User: The target, a bacterial DUF4911 domain-containing protein, presents exposed aromatic rings among charged side chains. How can a nanobody cover the rings while satisfying the charges?

Target: MLFEQGKKSEFLMKQDQLVHTIIRVPKEESAFVYFTLEANEGLSFYSTLEESLGQGYRDIVIKTHTSLEAELDHLMEVLGKEINFEVKLRETIEDA

Starting nanobody: EVQLQASGGGLVQAGGSLRLSCAASGSITSNTIMAWYRQSPGKERELVAKSLGDRTDYADSVKGRFTISNDAAKNTVDLQMNSLKPEDTAVYYCNALFIIITDDEIVKRRVWGQGTQVTVSS

The predicted pose of the binder on its target:
């Protein structure tokens, strides 16, 4: 580990953090998004539906451990080659 | 509701072939993600192959040697394993992720089959 004594204590108290991403896709492409994100262990995701009436899209929530952010970026690139999607939100949150 | 039954495992010499089959008791649709996972002793379970309709993807360690295929008439998902190596020795599990898409929600249900042992001798 690359820790100094005092910084090691602070690092060990750091909780797991997640990259919280919301993307908007055409609703008929939702299964392909999940197929693309069906990944090795450690990647977590779930969907959030808009309460708006009759929308032709879905907002998909993807939560990824920060240690897997590079893998997430690669999957987003692969996804973008097949479908159009919009990133509605991307932030780092504490793992709840 | 839906159950998965994996079969086709066994003992084979290196360089040999096996075909695994995963039979589903319910309908597999174009929104059903079918997958094969494997777990070797002392290792974590890993994805081997996945399919969604005609789309397929593979772990790097098996690309060119394994082929996942769907048979809608038989309601099965098969894994053809060629050029088998000792490191392919594992318990193989089939998995289905059923996705139901409505205007108001997406419902996801994951079902696992029981494992089938594949042993590749050198």
């Amino acid at each position: 580990m690359l820790f100094e004594q005092g910084k090691k204590s602070e690092f060990l108290m750091k909780q797991d953090q997640l990259v919280h991403t919301i993307i908007r896709v055409p609703k008929e492409e939702s299964a392909f998004v999940y197929f693309t994100l069906e990944a090795n262990e450690g990647l977590s995701f779930y969907s959030t539906l808009e309460e708006s009436l009759g929308q032709g899209y879905r907002d998909i929530v993807i939560k990824t451990h920060t240690s897997l952010e590079a893998e997430l970026d690669h999957l987003m690139e692969v996804l973008g080659k097949e479908i159009n999607f919009e990133v509605k939100l991307r932030e780092t949150i504490e793992d709840a | 509701e839906v159950q998965l039954q994996a079969s086709g495992g066994g003992l084979v010499q290196a360089g040999g072939s096996l075909r695994l089959s995963c039979a589903a008791s319910g309908s597999i649709t174009s929104n059903t993600i079918m997958a094969w996972y494997r777990q070797s002793p002392g290792k974590e379970r890993e994805l081997v192959a996945k399919s969604l309709g005609d789309r397929t993807d593979y772990a790097d360690s098996v690309k060119g040697r394994f082929t996942i295929s769907n048979d809608a008439a038989k309601n099965t998902v098969d894994l053809q394993m060629n050029s088998l190596k000792p490191e392919d020795t594992a318990v193989y599990y089939c998995n289905a992720l059923f996705i139901i898409i409505t205007d108001d929600e997406i419902v996801k249900r994951r079902v696992w089959g029981q494992g089938t042992q594949v042993t590749v001798s050198s």

Advisor: Numbering runs sequentially along each chain. The nanobody's CDR1 and CDR2 loops meet a target helix bearing Phe32, Tyr34 and Phe35, while CDR3 reaches Lys27, Glu38 and Arg58. All structures and outcomes here are computed predictions, not measurements.

User: In CDR3, Asp103 forms a salt bridge with target Lys27. Would mutating aspartate 103 to tryptophan make predicted binding better or worse?

Advisor: Worse, so the start remains the working design. No reliable pose emerges, perhaps because a bulky, neutral ring cannot pair with the lysine.

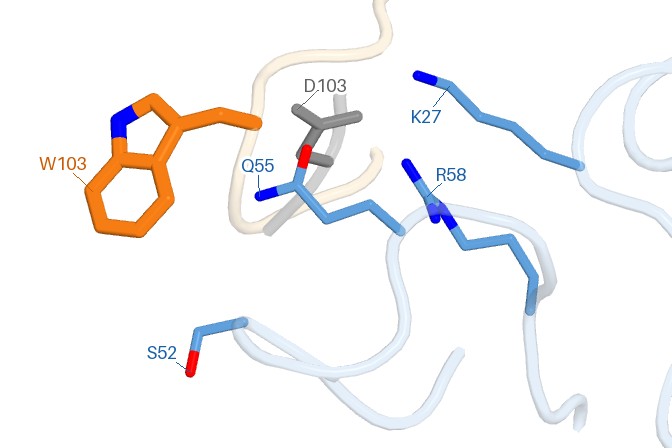
Aspartate 103 to tryptophan near Lys27 and Arg58, with the old side chain gray, the new orange and target residues blue. Each close-up shows one of several predicted models, with close polar atoms joined by dashes; the description keeps to bonds found in a majority of the models.

User: Consider arginine 55 to asparagine, in CDR2, where it rests against target Phe32 and Phe35. Does that raise, lower or preserve predicted binding?

Advisor: It preserves it and is not adopted. Asparagine meets both rings too, suggesting that this contact needs no positive charge.

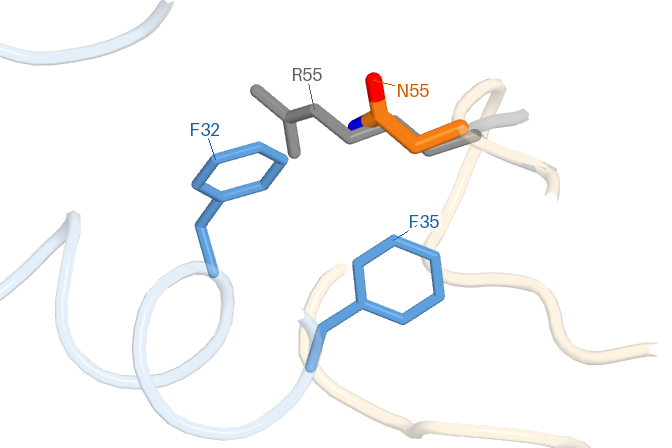
Arginine 55 to asparagine, with target Phe32 and Phe35.

User: Ser51, in CDR2, grazes target Phe35. Is binding predicted to improve with serine 51 to leucine?

Advisor: No, it is about the same, and serine stays. Leucine also only brushes the ring, apparently adding no useful packing.

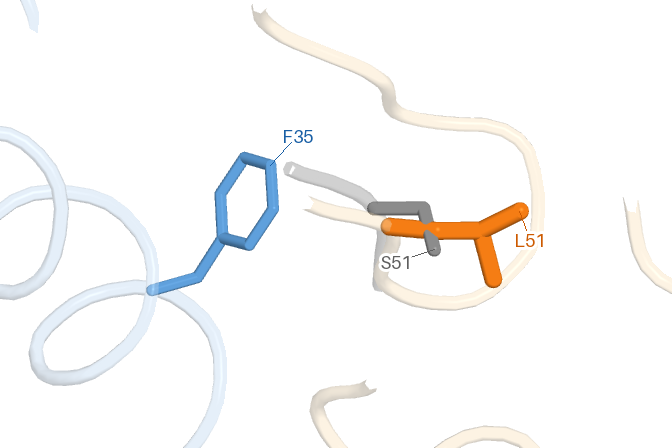
Serine 51 to leucine, with target Phe35.

User: In CDR3, Ile101 skims target Lys27, Ser30, Ala31 and Arg58, while Val107 has no lasting contact. Following isoleucine 101 to leucine and valine 107 to proline, how does the binder compare?

Advisor: It is predicted to bind better and becomes the working design. Leu101's backbone hydrogen-bonds to target Lys27 and Arg58, and Pro107 brushes Arg58. Binder Leu97, Ile99 and Ile100 also gain contacts. The loop may settle more favorably, though neither mutation can be credited alone.

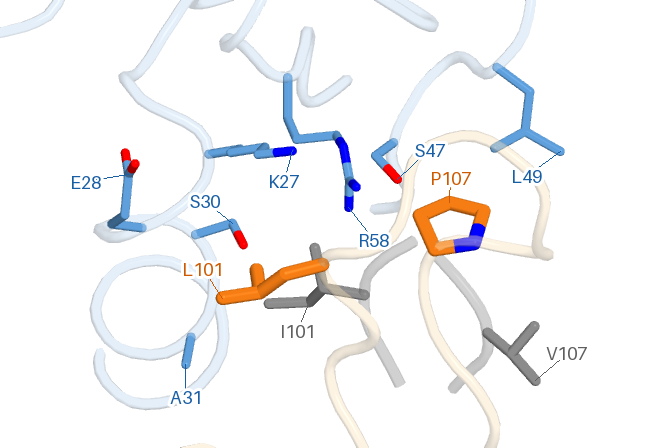
Isoleucine 101 to leucine and valine 107 to proline, with target Lys27, Ser47, Leu49 and Arg58.

User: Leu97, in CDR3, now lies against target Tyr34. Would leucine 97 to histidine help or hurt predicted binding?

Advisor: It hurts, so leucine stays. Histidine loses that packing and only grazes target Glu38 and Tyr46. A nonpolar side chain probably suits the tyrosine better.

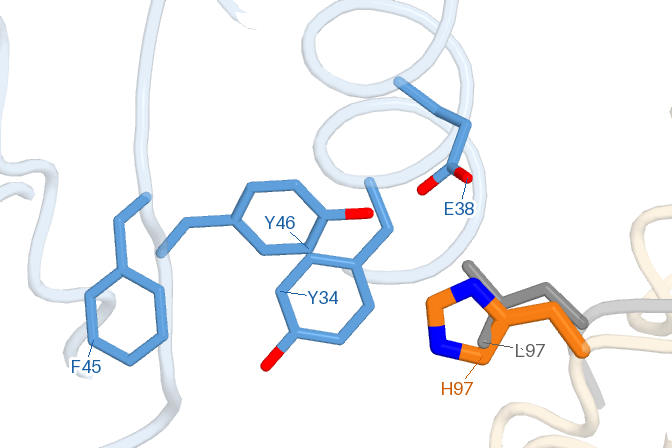
Leucine 97 to histidine, with target Tyr34, Glu38 and Tyr46.

User: Take leucine 101 to aspartate with lysine 108 to valine. The first has those backbone bonds, and the second, also in CDR3, contacts target Tyr34. What happens to predicted binding?

Advisor: It is preserved, and neither is kept. Asp101 loses the bonds, Val108 still meets Tyr34, and binder Arg55 gains a salt bridge to target Glu82. Gains and losses may cancel.

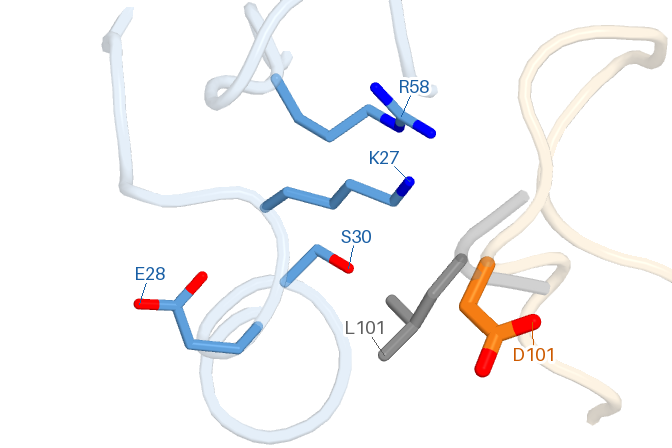
Leucine 101 to aspartate, with target Lys27 and Arg58.

User: Ile99, in CDR3, sits against target Ser30, Ala31 and Tyr34. Does isoleucine 99 to valine improve predicted binding?

Advisor: Yes, and it joins the working design. Valine keeps Ala31 and Tyr34 but releases Ser30, while binder Leu101 and Asp103 lose polar links to target Arg58. The contacts do not explain the gain, though a smaller side chain may fit the helix more easily.

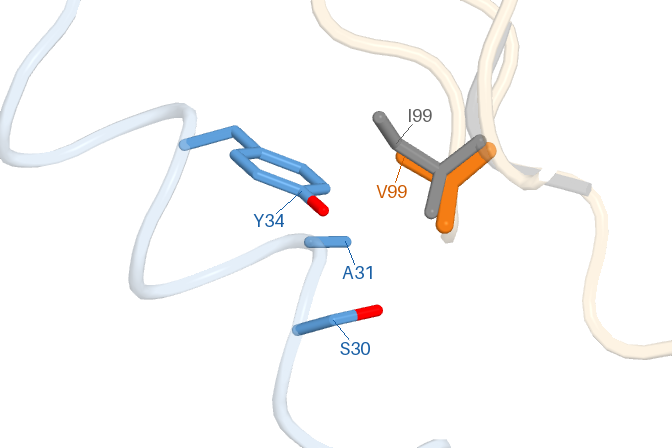
Isoleucine 99 to valine, with target Ser30, Ala31 and Tyr34.

User: In CDR3, Glu105 brushes target Leu53, and Lys108 lies against target Tyr34, Phe45 and Tyr46. How does the binder compare after glutamate 105 to aspartate and lysine 108 to leucine?

Advisor: It is predicted to bind better, and both carry forward. Asp105 grazes target Leu49, Leu108 covers Tyr34 and Phe45, and binder Leu97 now reaches Phe45 too. Leucine plausibly suits this aromatic patch better than a charge does, but the two effects are not separated.

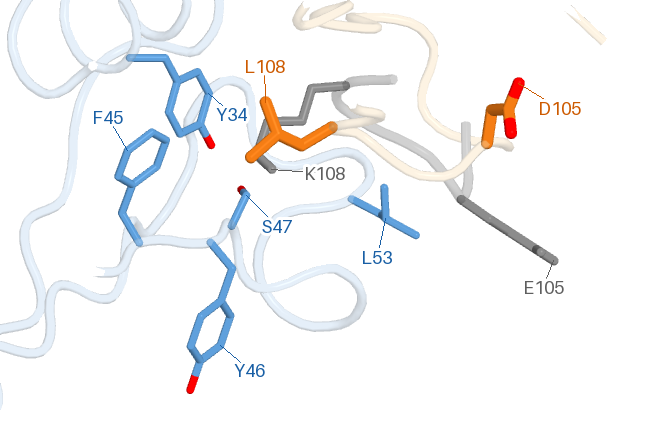
Lysine 108 to leucine and glutamate 105 to aspartate, with target Tyr34, Phe45 and Leu53.

User: In CDR3, Ile106 skims target Leu49, and Arg110 forms a salt bridge with target Glu38. Would isoleucine 106 to alanine with arginine 110 to leucine be better or worse?

Advisor: Far worse in the prediction, so both are dropped. Neither new residue holds a contact, and binder Leu97 and Leu108 leave target Phe45. The lost charge pair is a likely contributor.

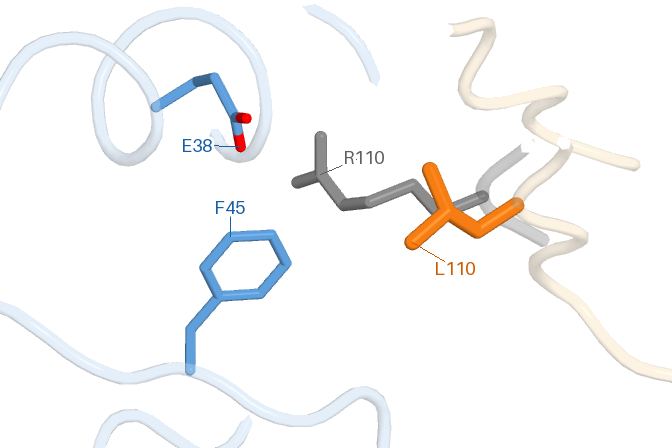
Arginine 110 to leucine, with target Glu38 and Phe45.

User: Consider threonine 102 to tryptophan with proline 107 to serine. In CDR3, the threonine grazes target Arg58, and the proline now rests on target Ser47 and Leu49. Does predicted binding rise, fall or hold?

Advisor: It falls, and neither is kept. Trp102 finds no stable partner, and Ser107 merely brushes Arg58. Losing proline's packing and rigidity may matter, as may tryptophan's bulk.

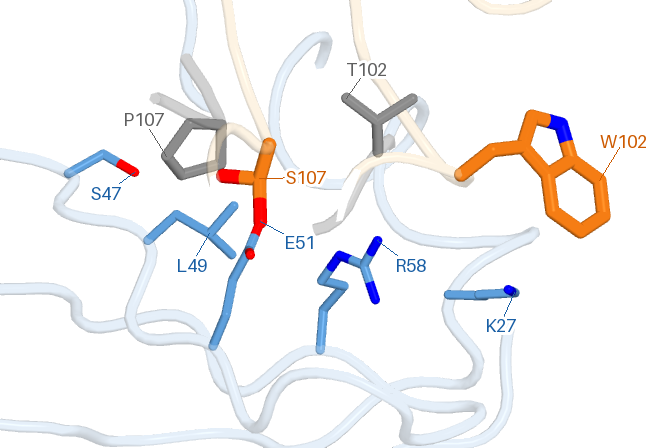
Proline 107 to serine and threonine 102 to tryptophan, with target Ser47, Leu49 and Arg58.

User: Ser51 still only skims target Phe35. Is predicted binding better with serine 51 to tyrosine?

Advisor: No, worse, so serine stays. Tyrosine gets no better hold on Phe35, and binder Tyr37 loses its packing against target Ala39. Since leucine is tolerated, the larger ring may disturb its neighbors.

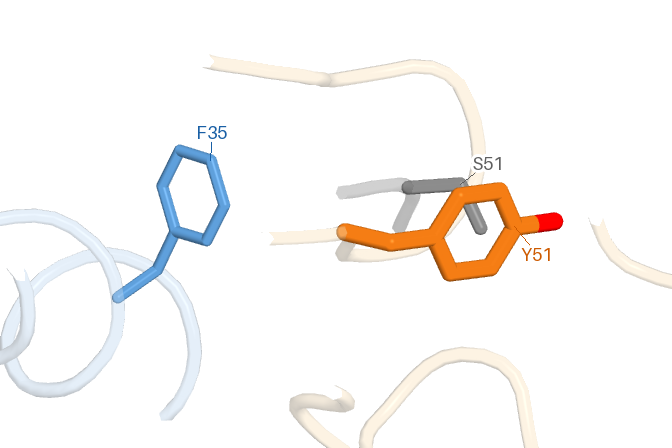
Serine 51 to tyrosine, with target Phe35.

User: Leu101 touches target Lys27 and bonds through its backbone to Lys27 and Arg58, while Pro107 meets target Ser47 and Leu49. How does the binder fare after leucine 101 to isoleucine and proline 107 to isoleucine?

Advisor: It is predicted to bind far worse, and both are discarded. Ile101 still touches Lys27 but loses the bonds, Ile107 has no lasting contact, and binder Leu97 leaves the target's rings. Two side chains branching near the backbone may reshape the loop.

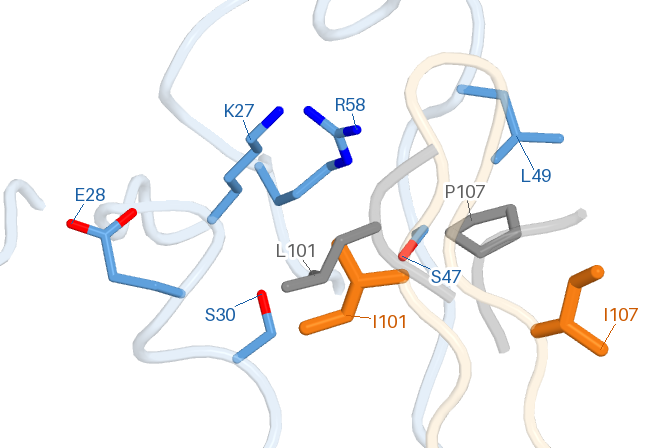
Leucine 101 to isoleucine and proline 107 to isoleucine, with target Lys27, Ser47, Leu49 and Arg58.

User: Thr102 brushes target Arg58, and Arg110 pairs with target Glu38. Would threonine 102 to isoleucine with arginine 110 to serine help or hurt?

Advisor: Predicted binding is far worse, so neither stays. Ile102 still brushes Arg58, but Ser110 loses the target. Both rounds removing Arg110 fare badly, implicating its salt bridge, although each includes another mutation.

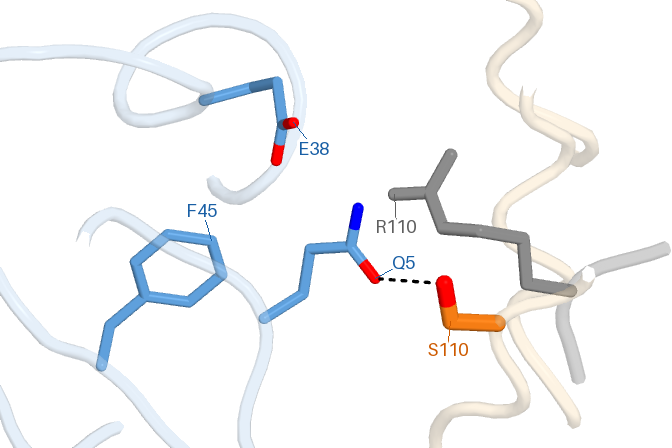
Arginine 110 to serine, with target Glu38 and Phe45.

User: Lys50, in CDR2, hydrogen-bonds to the backbone of target Phe35, Thr36 and Glu38. Asp103 pairs with target Lys27, touches Leu53 and bonds to Gly54's backbone. Do lysine 50 to leucine and aspartate 103 to leucine raise, lower or preserve predicted binding?

Advisor: They lower it sharply and are dropped. No trustworthy pose emerges. Leucine side chains cannot supply those polar bonds, though either loss could dominate.

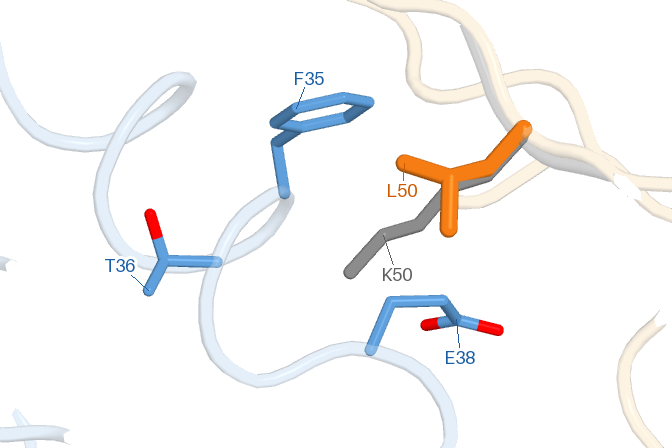
Lysine 50 to leucine, laid onto the working design's pose, with target Phe35, Thr36 and Glu38.

User: Leu97 covers target Tyr34 and Phe45, and Leu101 engages target Lys27 and Arg58. Does predicted binding improve with leucine 97 to proline and leucine 101 to lysine?

Advisor: No, it is far worse, and both leucines stay. The pose is too uncertain to read. Proline might distort the base of CDR3, and lysine might repel the target's positive charges.

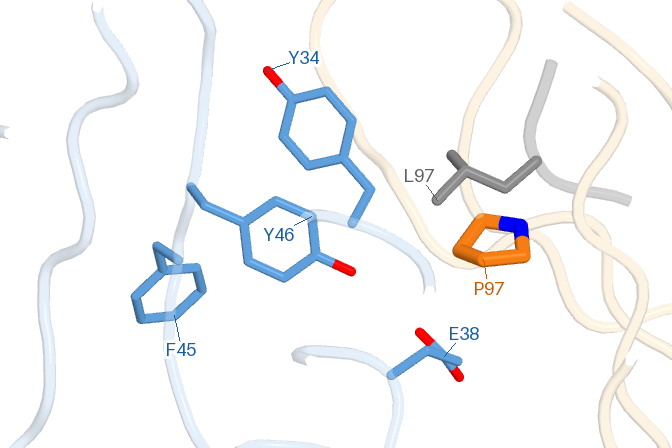
Leucine 97 to proline, with target Tyr34 and Phe45.

User: Asp57, in CDR2, grazes target Phe35. How does the binder compare following aspartate 57 to valine?

Advisor: It is predicted to bind worse, so aspartate stays. Valine packs against target Phe35 and Ala39, but binder Tyr37 loses Ala39 and its hydrogen bond to target Glu38. The new contacts may come at the expense of better ones.

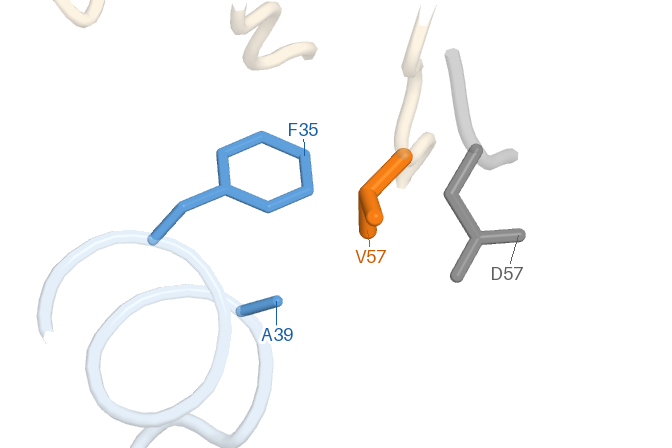
Aspartate 57 to valine, with target Phe35 and Ala39.

User: Which design is best overall?

Advisor: The one carrying Val99, Leu101, Asp105, Pro107 and Leu108, all in CDR3. It is predicted to bind far better than the start, with moderate confidence in its interface.

Final nanobody: EVQLQASGGGLVQAGGSLRLSCAASGSITSNTIMAWYRQSPGKERELVAKSLGDRTDYADSVKGRFTISNDAAKNTVDLQMNSLKPEDTAVYYCNALFVILTDDDIPLRRVWGQGTQVTVSS

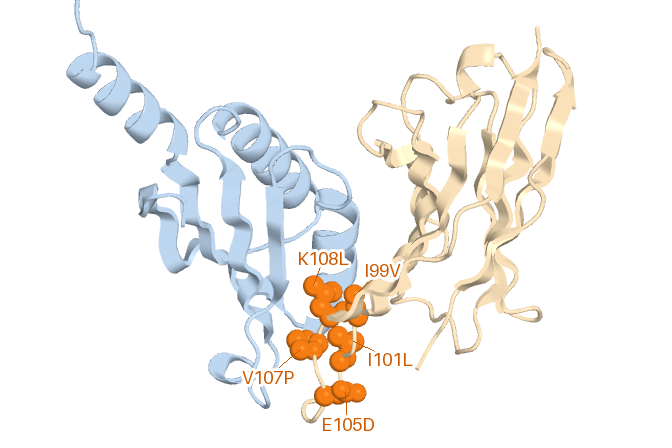
The final complex, with the target pale blue, the binder pale orange and side chains differing from the start as orange spheres.

User: What does this target want from a binder?

Advisor: The predictions favor nonpolar cover for the target's Ala31, Tyr34 and Phe45, supplied by binder Leu97, a compact Val99 and Leu108. Binder Ile33 and Leu52 cover Phe35, while position 55 accepts arginine or asparagine. Leu101 with Pro107 appears to hold CDR3 against the target's Lys27, Arg58, Ser47 and Leu49.

Around this core, they favor polar partners: Asp103 for target Lys27, Arg110 and Tyr37 for target Glu38, and Lys50 for the backbone at the helix end. Much of that evidence comes from paired mutations or contacts alone. They disfavor stripping out those partners, histidine at 97, tyrosine at 51 and valine at 57.